# Substitutions in a nanobody against a DUF3806 domain-containing protein

The target is a DUF3806 domain-containing protein from Mycobacteriales.

Target sequence: MRSARPRPCCNPATLTQWLADRNEPHGYTCDALAAIERRLDEALADEHLGPMLGTEIALLLGQVLIATIDGARWTVWPNEHPVIRIGHTDLDVTEISDTYLYRHGEAPTTIVNQYRFTDGK

Starting nanobody, numbered sequentially along the chain: QVQLVESGGGSAQPGGSLRLSCAVSGSTFNIAAMGWFRQAPGKQRELVARISVKDGSTNYADSVKGRFTISRDNGWNTVYLQSNSLKPEDSAVYYCNVVQKYAPWTPDYWYWGQGTQVTVSS

Structure prediction before any mutation:
């Protein structure tokens, strides 16, 4: 297999370093997601992070789901599009990130909390 | 490649209004959002307003909410910023910004205009 398919090894390093530089939580935790949510306007104005923010939030959200929700894992849809599988549900973390950034979508922390309370099935 | 040309900047008195325009041309495939940023001397560039191409939803910085309105023409060839109730702290260079999304899991392409100065008398 060769593609841009799931890069669990592809860490949201730009975003986590950006958070670390601001003395914010920057692990694979809901606290890190909350930190970027509080600073979203600042992040969108950053010339380096801004263009990467869609993918970086998607990566961070994916890693937080894996760290937080038992059984969550990367999988790949037939068009080689990486998603997070939890039980029988697939989460398109790039669509969640894009909708959050541009279309008033649910915040990543809200998404994680939804699966904490419904996980396993 | 996307090209952006701003217009409509200038001087205003406190309480006045200006309408900024941004003409958008070139390869406008997969534009996700259009918007306005501003930068005052000695300050970081900040988001002012953004509009989503997919569904028309808008986002505003708290500092301009209720005073500024982002809009566009039918064809998304021009994006506007109606700036009302202007204050001296609104003085800045205003930049049009376009976000072009090529593919999932790749960085977005961001395009910037040349900037147009807005000066509100103190």
């Amino acid at each position: 297999m060769r593609s841009a398919r799931p890069r669990p090894c592809c860490n949201p390093a730009t975003l986590t370093q950006w958070l670390a530089d601001r003395n914010e939580p920057h692990g694979y935790t809901c606290d890190a997601l909350a930190a970027i949510e509080r600073r979203l306007d600042e992040a969108l104005a950053d010339e380096h992070l801004g263009p990467m923010l869609g993918t970086e939030i998607a990566l961070l959200l994916g890693q937080v789901l894996i760290a937080t929700i038992d059984g969550a894992r990367w999988t790949v849809w037939p068009n080689e599009h990486p998603v997070i599988r939890i039980g029988h549900t697939d989460l398109d973390v790039t669509e969640i990130s894009d909708t959050y950034l541009y279309r008033h979508g649910e915040a990543p922390t809200t998404i994680v909390n939804q699966y904490r309370f419904t996980d396993g099935k | 490649q996307v090209q952006l040309v701003e217009s409509g900047g200038g001087s205003a008195q406190p309480g006045g209004s200006l309408r900024l325009s941004c003409a958008v041309s070139g390869s406008t495939f997969n534009i996700a959002a259009m918007g306005w940023f501003r930068q005052a001397p000695g300050k970081q560039r900040e988001l002012v307003a953004r509009i989503s191409v997919k569904d028309g939803s808008t986002n505003y910085a708290d500092s301009v909410k209720g005073r500024f309105t982002i809009s566009r023409d039918n064809g998304w060839n021009t994006v506007y910023l109606q700036s009302n109730s202007l204050k001296p702290e609104d003085s800045a260079v205003y930049y049009c910004n376009v976000v072009q999304k090529y593919a999932p899991w790749t960085p977005d392409y961001w395009y910037w205009g040349q900037g147009t100065q807005v000066t509100v008398s103190s």

All structures and binding outcomes described here are computational estimates, and none has been measured.

## Mutant 1: S52A and W110Y

The S52A/W110Y mutant's predicted grip on the target is tighter than that of the starting nanobody. In CDR3, Trp110 lies against target Leu44, Gly50 and Pro51. Tyrosine keeps the packing with the last two and adds hydrogen bonds to the backbone of Leu44 and Gly50, while the binder's framework residue Phe37 gains contact with Leu44. Position 52, in CDR2, only grazes target Tyr102 and Arg103 as either serine or alanine. The new hydrogen bonds are a plausible source of the gain, although the substitutions are not tested separately. This mutant becomes the parent sequence.

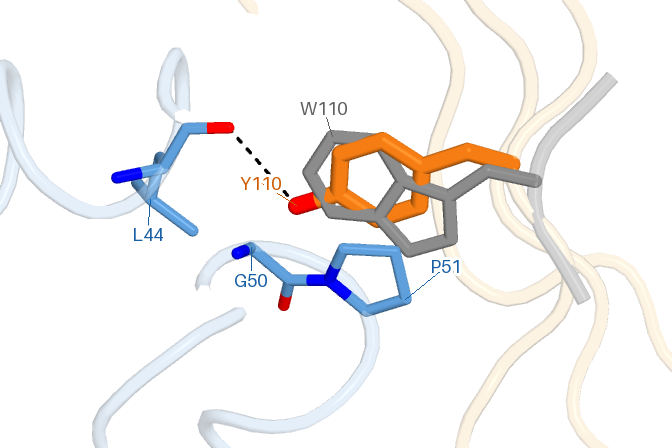
W110Y beside target Leu44, Gly50 and Pro51, with the old side chain in gray, the new one in orange and target residues in blue. The close-ups each come from a single predicted structure, whose polar contacts are dashed; the text goes by what most predictions agree on, which may be fewer bonds.

## Mutant 2: R50M and D108Y

The R50M/D108Y mutant, set against the parent sequence, is predicted to be a far weaker binder. In the parent, Arg50 of CDR2 hydrogen-bonds to the backbone of target Leu101 and rests against Tyr102. Asp108 of CDR3 makes a backbone-to-backbone hydrogen bond with target Pro51 and another hydrogen bond to Tyr102. Methionine lacks arginine's side-chain donors, and tyrosine may be too bulky at 108, but the mutant cannot be placed reliably on the target, so its contacts are unknown. Neither substitution is kept.

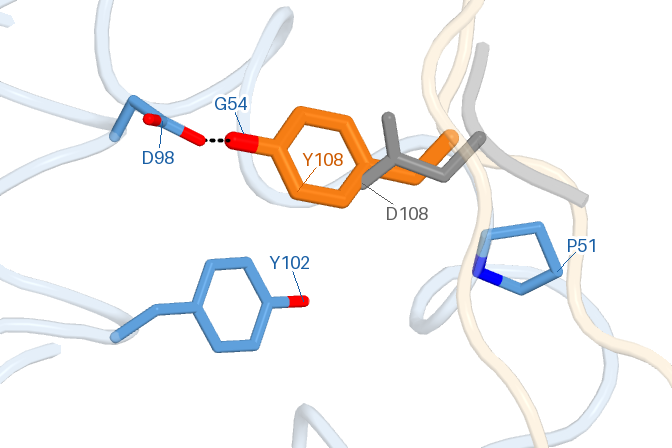
D108Y with target Pro51, Gly54, Asp98 and Tyr102.

## Mutant 3: T106K and D108E

With T106K and D108E, computed binding comes out far weaker than for the parent sequence, and no dependable complex emerges. Lysine puts a long, charged side chain where Thr106 of CDR3 only brushes target Thr55. Glutamate preserves the charge of binder Asp108, but its extra methylene group may spoil the fit beside target Pro51 and Tyr102. Either change could be responsible, and the parent stands.

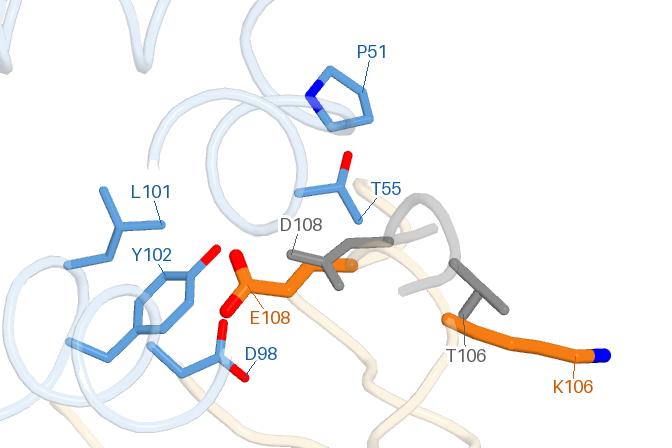
D108E and T106K laid onto the parent's pose, near target Pro51, Thr55 and Tyr102.

## Mutant 4: S57G and W105Y

Modelling of S57G with W105Y places the mutant below the parent sequence. Trp105 of CDR3 sits in a largely nonpolar site formed by target Pro8, Ala58, Leu59, Trp74, Pro82, Val93 and Thr94. Tyrosine keeps most of this packing and a hydrogen bond to the Pro82 backbone, but loses Ala58, suggesting that the smaller ring fills the site less well. In CDR2, Gly57 gives up faint contacts with target Tyr102 and Arg103. Elsewhere, binder Thr106 gains a backbone hydrogen bond to target Thr55, and framework Arg45 loses its salt bridge to target Glu47. The pair is discarded.

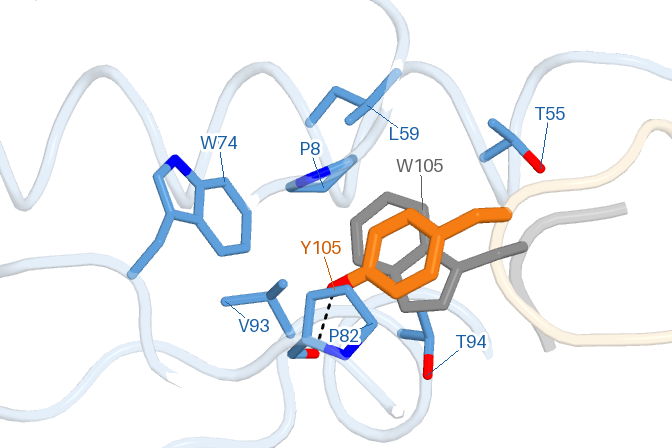
W105Y among target Pro8, Leu59, Trp74, Pro82, Val93 and Thr94.

## Mutant 5: A52Y and K101L

The A52Y/K101L mutant's predicted hold on the target is much looser than before, with no trustworthy binding orientation. Leucine cannot reproduce the salt bridge between Lys101 of CDR3 and target Asp98. Tyrosine at 52 also introduces a large ring near target Tyr102 and Arg103, where there may be room only for a small residue. The parent sequence is retained.

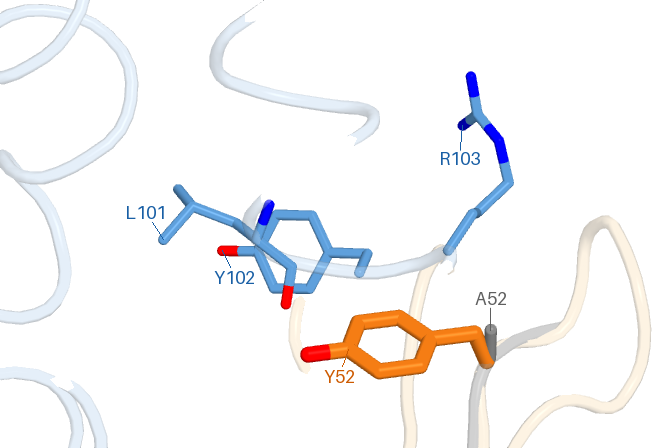
A52Y laid onto the parent's pose, beside target Leu101, Tyr102 and Arg103.

## Mutant 6: S57D

Compared with the parent sequence, S57D is expected to be a weaker binder. Aspartate lies more closely against target Arg103 and His104 than serine does, but neighbouring binder Thr58 loses its backbone hydrogen bond to His104. Binder Arg45 also trades its salt bridge with target Glu47 for packing against Ala45. An acid near an arginine might seem attractive, yet no salt bridge forms here, and the lost polar contacts probably outweigh the added packing. Ser57 stays.

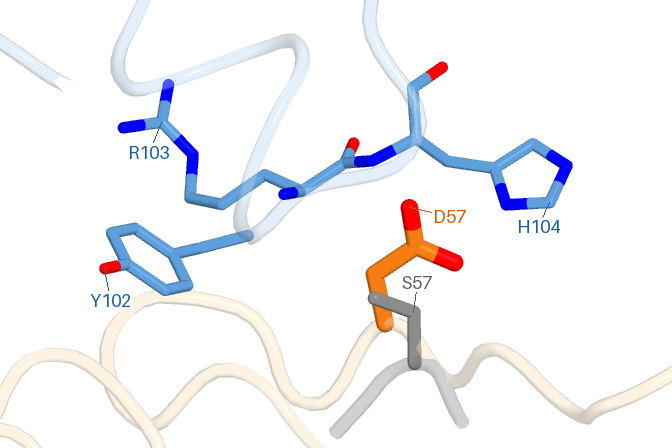
S57D with target Tyr102, Arg103 and His104.

## Mutant 7: W105N and P107I

With W105N and P107I, predicted binding falls far short of the parent sequence, and the geometry of the complex is uncertain. Small, polar asparagine is a poor chemical match for the nonpolar site that binder Trp105 occupies. Binder Pro107 has only marginal contact with target Pro51 and Thr55, but its ring may help hold CDR3 in shape. Both substitutions are dropped.

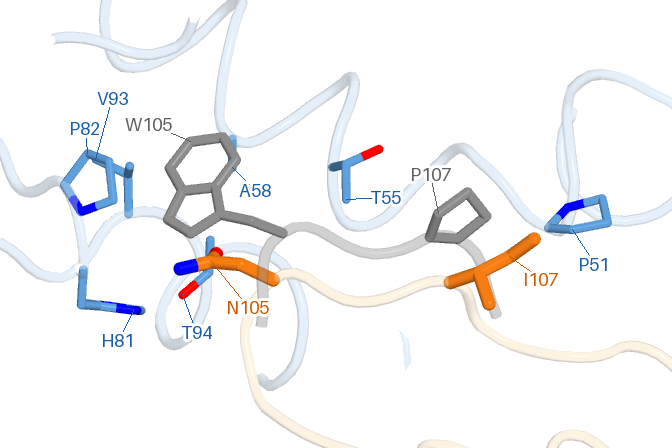
W105N and P107I laid onto the parent's pose, with target Pro51, Thr55, Ala58, Pro82 and Val93.

## Mutant 8: D55A and D108E

The calculation puts the D55A/D108E mutant far below the parent sequence and yields no reliable complex. Alanine shortens Asp55 of CDR2, which lies against target Arg103 and may offset its positive charge. D108E has now appeared in two large losses with different partners, which casts suspicion on the longer acid without isolating its effect. The parent is unchanged.

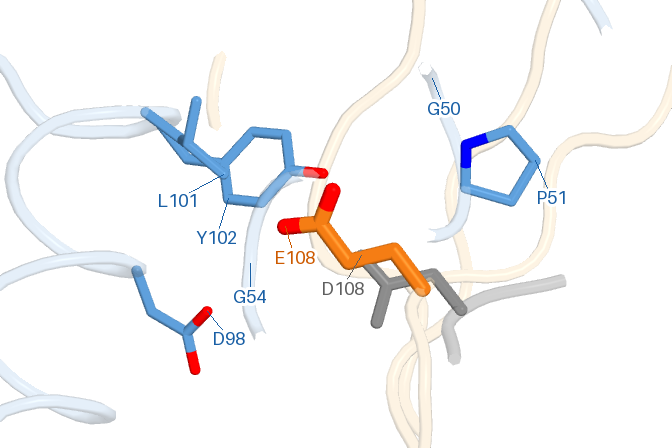
D108E laid onto the parent's pose, near target Gly50, Pro51, Gly54 and Tyr102.

## Mutant 9: T106S

The T106S mutant's modelled grip on the target is tighter than before. Threonine and serine both make only glancing contact with target Thr55, so the contacts do not explain the gain. Removing the branching methyl group may let CDR3 settle more easily. Ser106 is carried into the parent sequence.

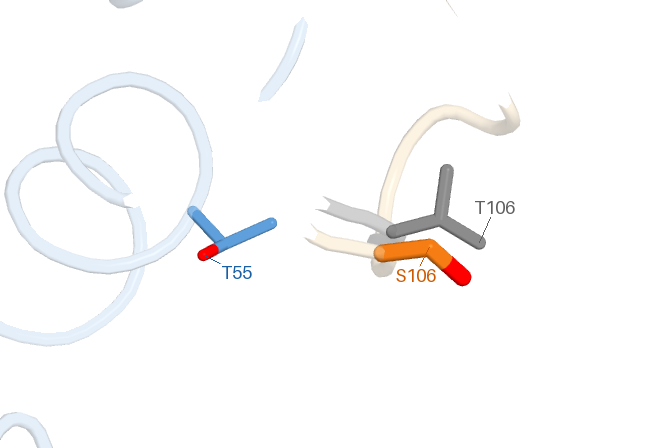
T106S beside target Thr55.

## Mutant 10: S57R and Y110K

The S57R/Y110K mutant, set against the parent sequence, is computed to be a much weaker binder, with no well-defined position on the target. Lysine removes the ring of binder Tyr110, which covers target Gly50 and Pro51. Arginine at 57 brings positive charge toward target Arg103, which is already near binder Lys54. Lost packing and charge repulsion could both contribute, and neither substitution is adopted.

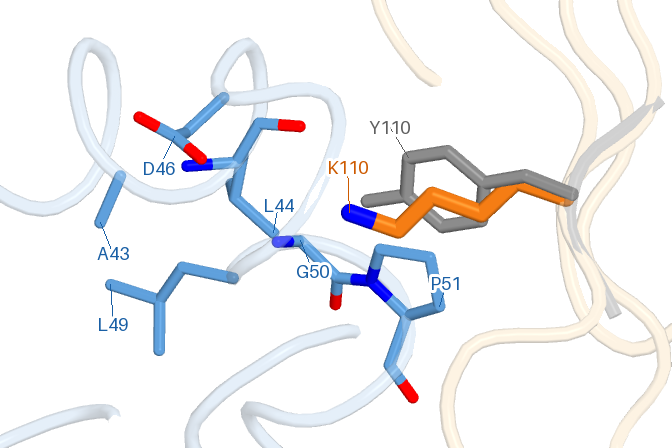
Y110K laid onto the parent's pose, among target Leu44, Asp46, Gly50 and Pro51.

## Mutant 11: S57E and W105Y

With S57E and W105Y, predicted binding comes out far weaker than for the parent sequence. The pair combines features of mutants 4 and 6: a smaller ring in the site around target Trp74 and Pro82, and an acid beside target Arg103 and His104. Their costs may add, though the modelled complex is too uncertain to show how. The parent is kept.

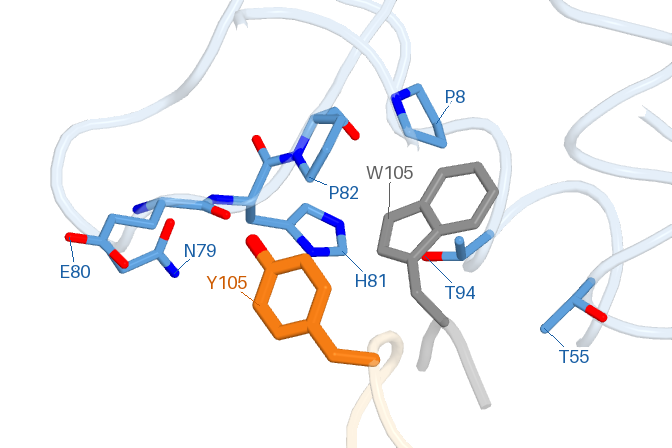
W105Y laid onto the parent's pose, with target Pro8, Thr55, His81, Pro82 and Thr94.

## Mutant 12: A52S and S57W

Modelling of A52S with S57W places the mutant above the parent sequence. Binder Ala52, which by now rests against target Tyr102 and Arg103, reverts to serine and hydrogen-bonds to the Tyr102 backbone. Trp57 replaces serine's slight contacts with packing and a hydrogen bond to target His104. Binder Val99 gains contact with Tyr102 as binder Arg50 loses it, and the bond from binder Thr58 to His104 disappears. The broad indole ring may compensate for that bond in a way that Asp57 does not, but the credit belongs to the pair. Both enter the parent sequence.

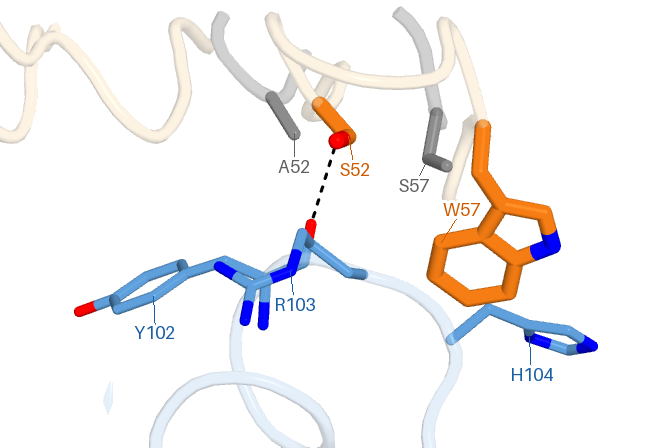
S57W and A52S with target Tyr102, Arg103 and His104.

## Mutant 13: A32V and D108A

The A32V/D108A mutant is predicted to grip the target more tightly than before. In CDR1, valine keeps alanine's contact with target Tyr102 and offers it more nonpolar surface. Ala108 gives up the hydrogen bond to Tyr102 but retains both packing and the backbone bond with target Pro51, so the carboxylate appears dispensable in this setting. Binder Lys101 and Trp105 gain packing with target Asp98 and His81, respectively, while binder Tyr110 loses its bond to target Gly50. The two substitutions, whose effects cannot be separated, are carried forward.

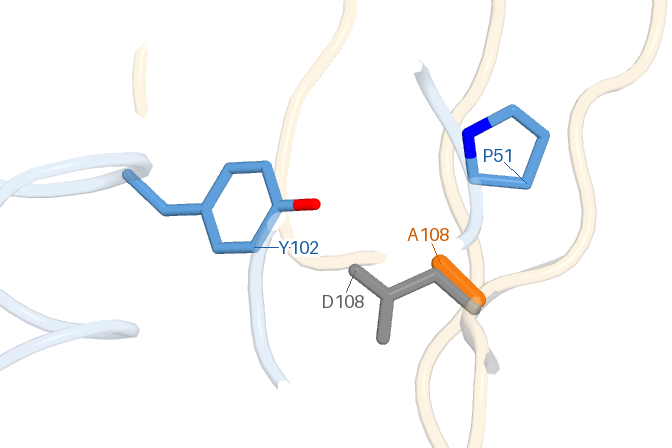
D108A beside target Pro51 and Tyr102.

## Mutant 14: R50Y

Relative to the parent sequence, R50Y is a weaker binder in the prediction. Arginine and tyrosine both lie against target Leu44 and hydrogen-bond to the backbone of Leu101, so the contacts leave the loss unexplained. Arginine's charge or flexibility may matter here. Arg50 is retained.

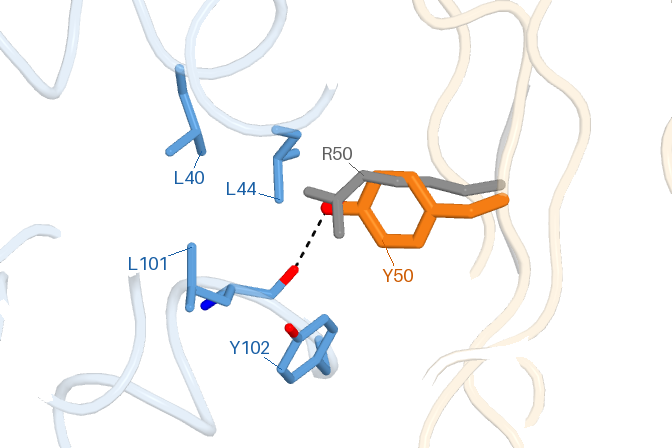
R50Y among target Leu40, Leu44, Leu101 and Tyr102.

## Mutant 15: S106T and Y110V

With S106T and Y110V, computed binding is about equal to that of the parent sequence. Val110 still touches target Pro51 but loses the packing with Gly50 and the hydrogen bond to Leu44. Binder Lys101 and Ala108 also lose packing with target Asp98 and Pro51, respectively, while position 106 continues to skim target Thr55. These losses do not account for the even result, which suggests that a smaller nonpolar residue can serve at 110. With no gain, the parent stands.

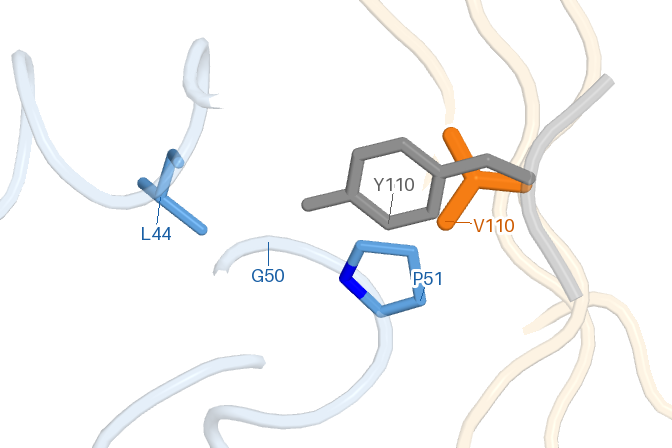
Y110V with target Leu44, Gly50 and Pro51.

## Mutant 16: R50K and A108P

The prediction for R50K with A108P falls far below the parent sequence and gives no credible docked structure. Proline has no amide hydrogen and restricts the main chain, so it could disrupt the backbone bond between binder position 108 and target Pro51. Lysine keeps the charge of binder Arg50 but may not reach the backbone of target Leu101. Neither is kept.

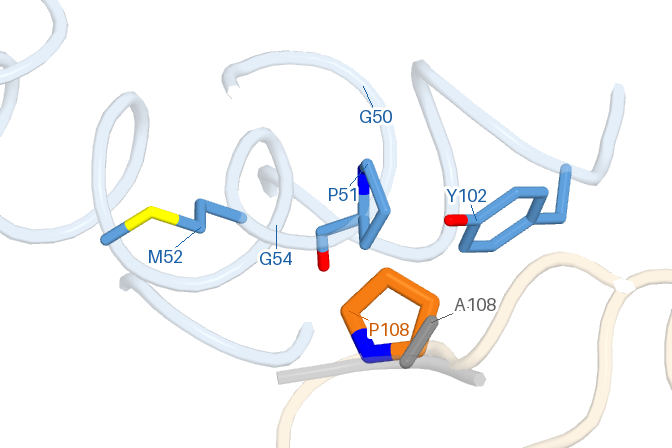
A108P laid onto the parent's pose, near target Gly50, Pro51, Met52, Gly54 and Tyr102.

## Mutant 17: W57E and P104S

The W57E/P104S mutant's expected grip is far looser than before, and its placement on the target is unresolved. Glutamate replaces the indole that covers target His104, again putting an acid at 57. Serine removes the CDR3 proline that meets target His81 and may help position binder Trp105. The parent sequence is retained.

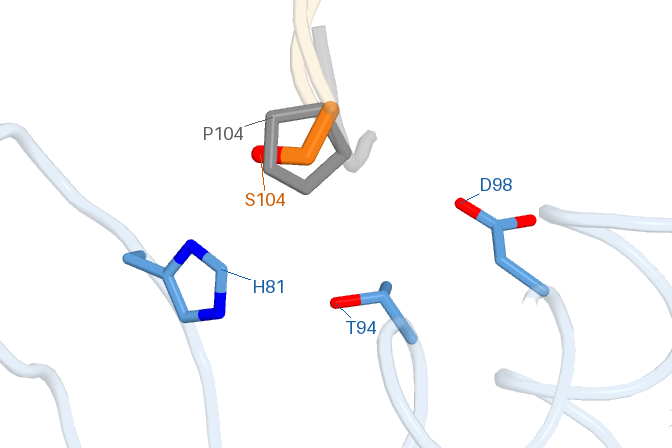
P104S laid onto the parent's pose, beside target His81, Thr94 and Asp98.

## The resulting design

The best design is mutant 13, which differs from the start by A32V, S57W, T106S, D108A and W110Y. It is predicted to bind far better than the starting nanobody, and its interface is modelled with confidence.

Final sequence: QVQLVESGGGSAQPGGSLRLSCAVSGSTFNIVAMGWFRQAPGKQRELVARISVKDGWTNYADSVKGRFTISRDNGWNTVYLQSNSLKPEDSAVYYCNVVQKYAPWSPAYYYWGQGTQVTVSS

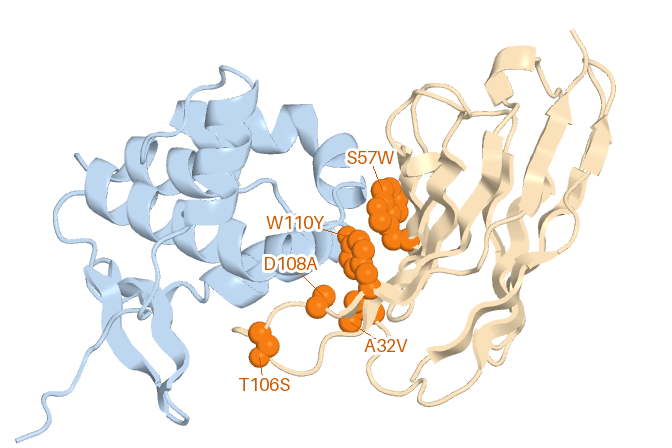
The whole final complex, with the target in pale blue, the binder in pale orange and side chains that differ from the start as orange spheres.

## What this target wants from a binder

In CDR3, the predictions favor tryptophan at 105 to fill the nonpolar site around target Leu59, Trp74 and Pro82, with Pro104 against target His81 and Lys101 paired with target Asp98. Small residues do well nearby: serine at 106, and alanine at 108, whose backbone bonds to target Pro51. Position 110 appears to need a side chain that can lie against Pro51. Tyrosine adds hydrogen bonding there, but valine is tolerated.

Elsewhere, the favored binder surrounds target Tyr102 with small nonpolar residues at 32, 33 and 99 and bonds to its backbone through Ser52. It also has Arg50 reaching the backbone of target Leu101, Trp57 covering target His104, and framework Phe37 against target Leu44 and Ala45.

The predictions directly disfavor aspartate at 57 and tyrosine at 50. Paired substitutions argue, less conclusively, against shrinking Trp105, replacing Arg50, Lys101, Pro104 or Pro107, adding bulk at 52, placing a charge at 57 or 110, and putting glutamate, tyrosine or proline at 108.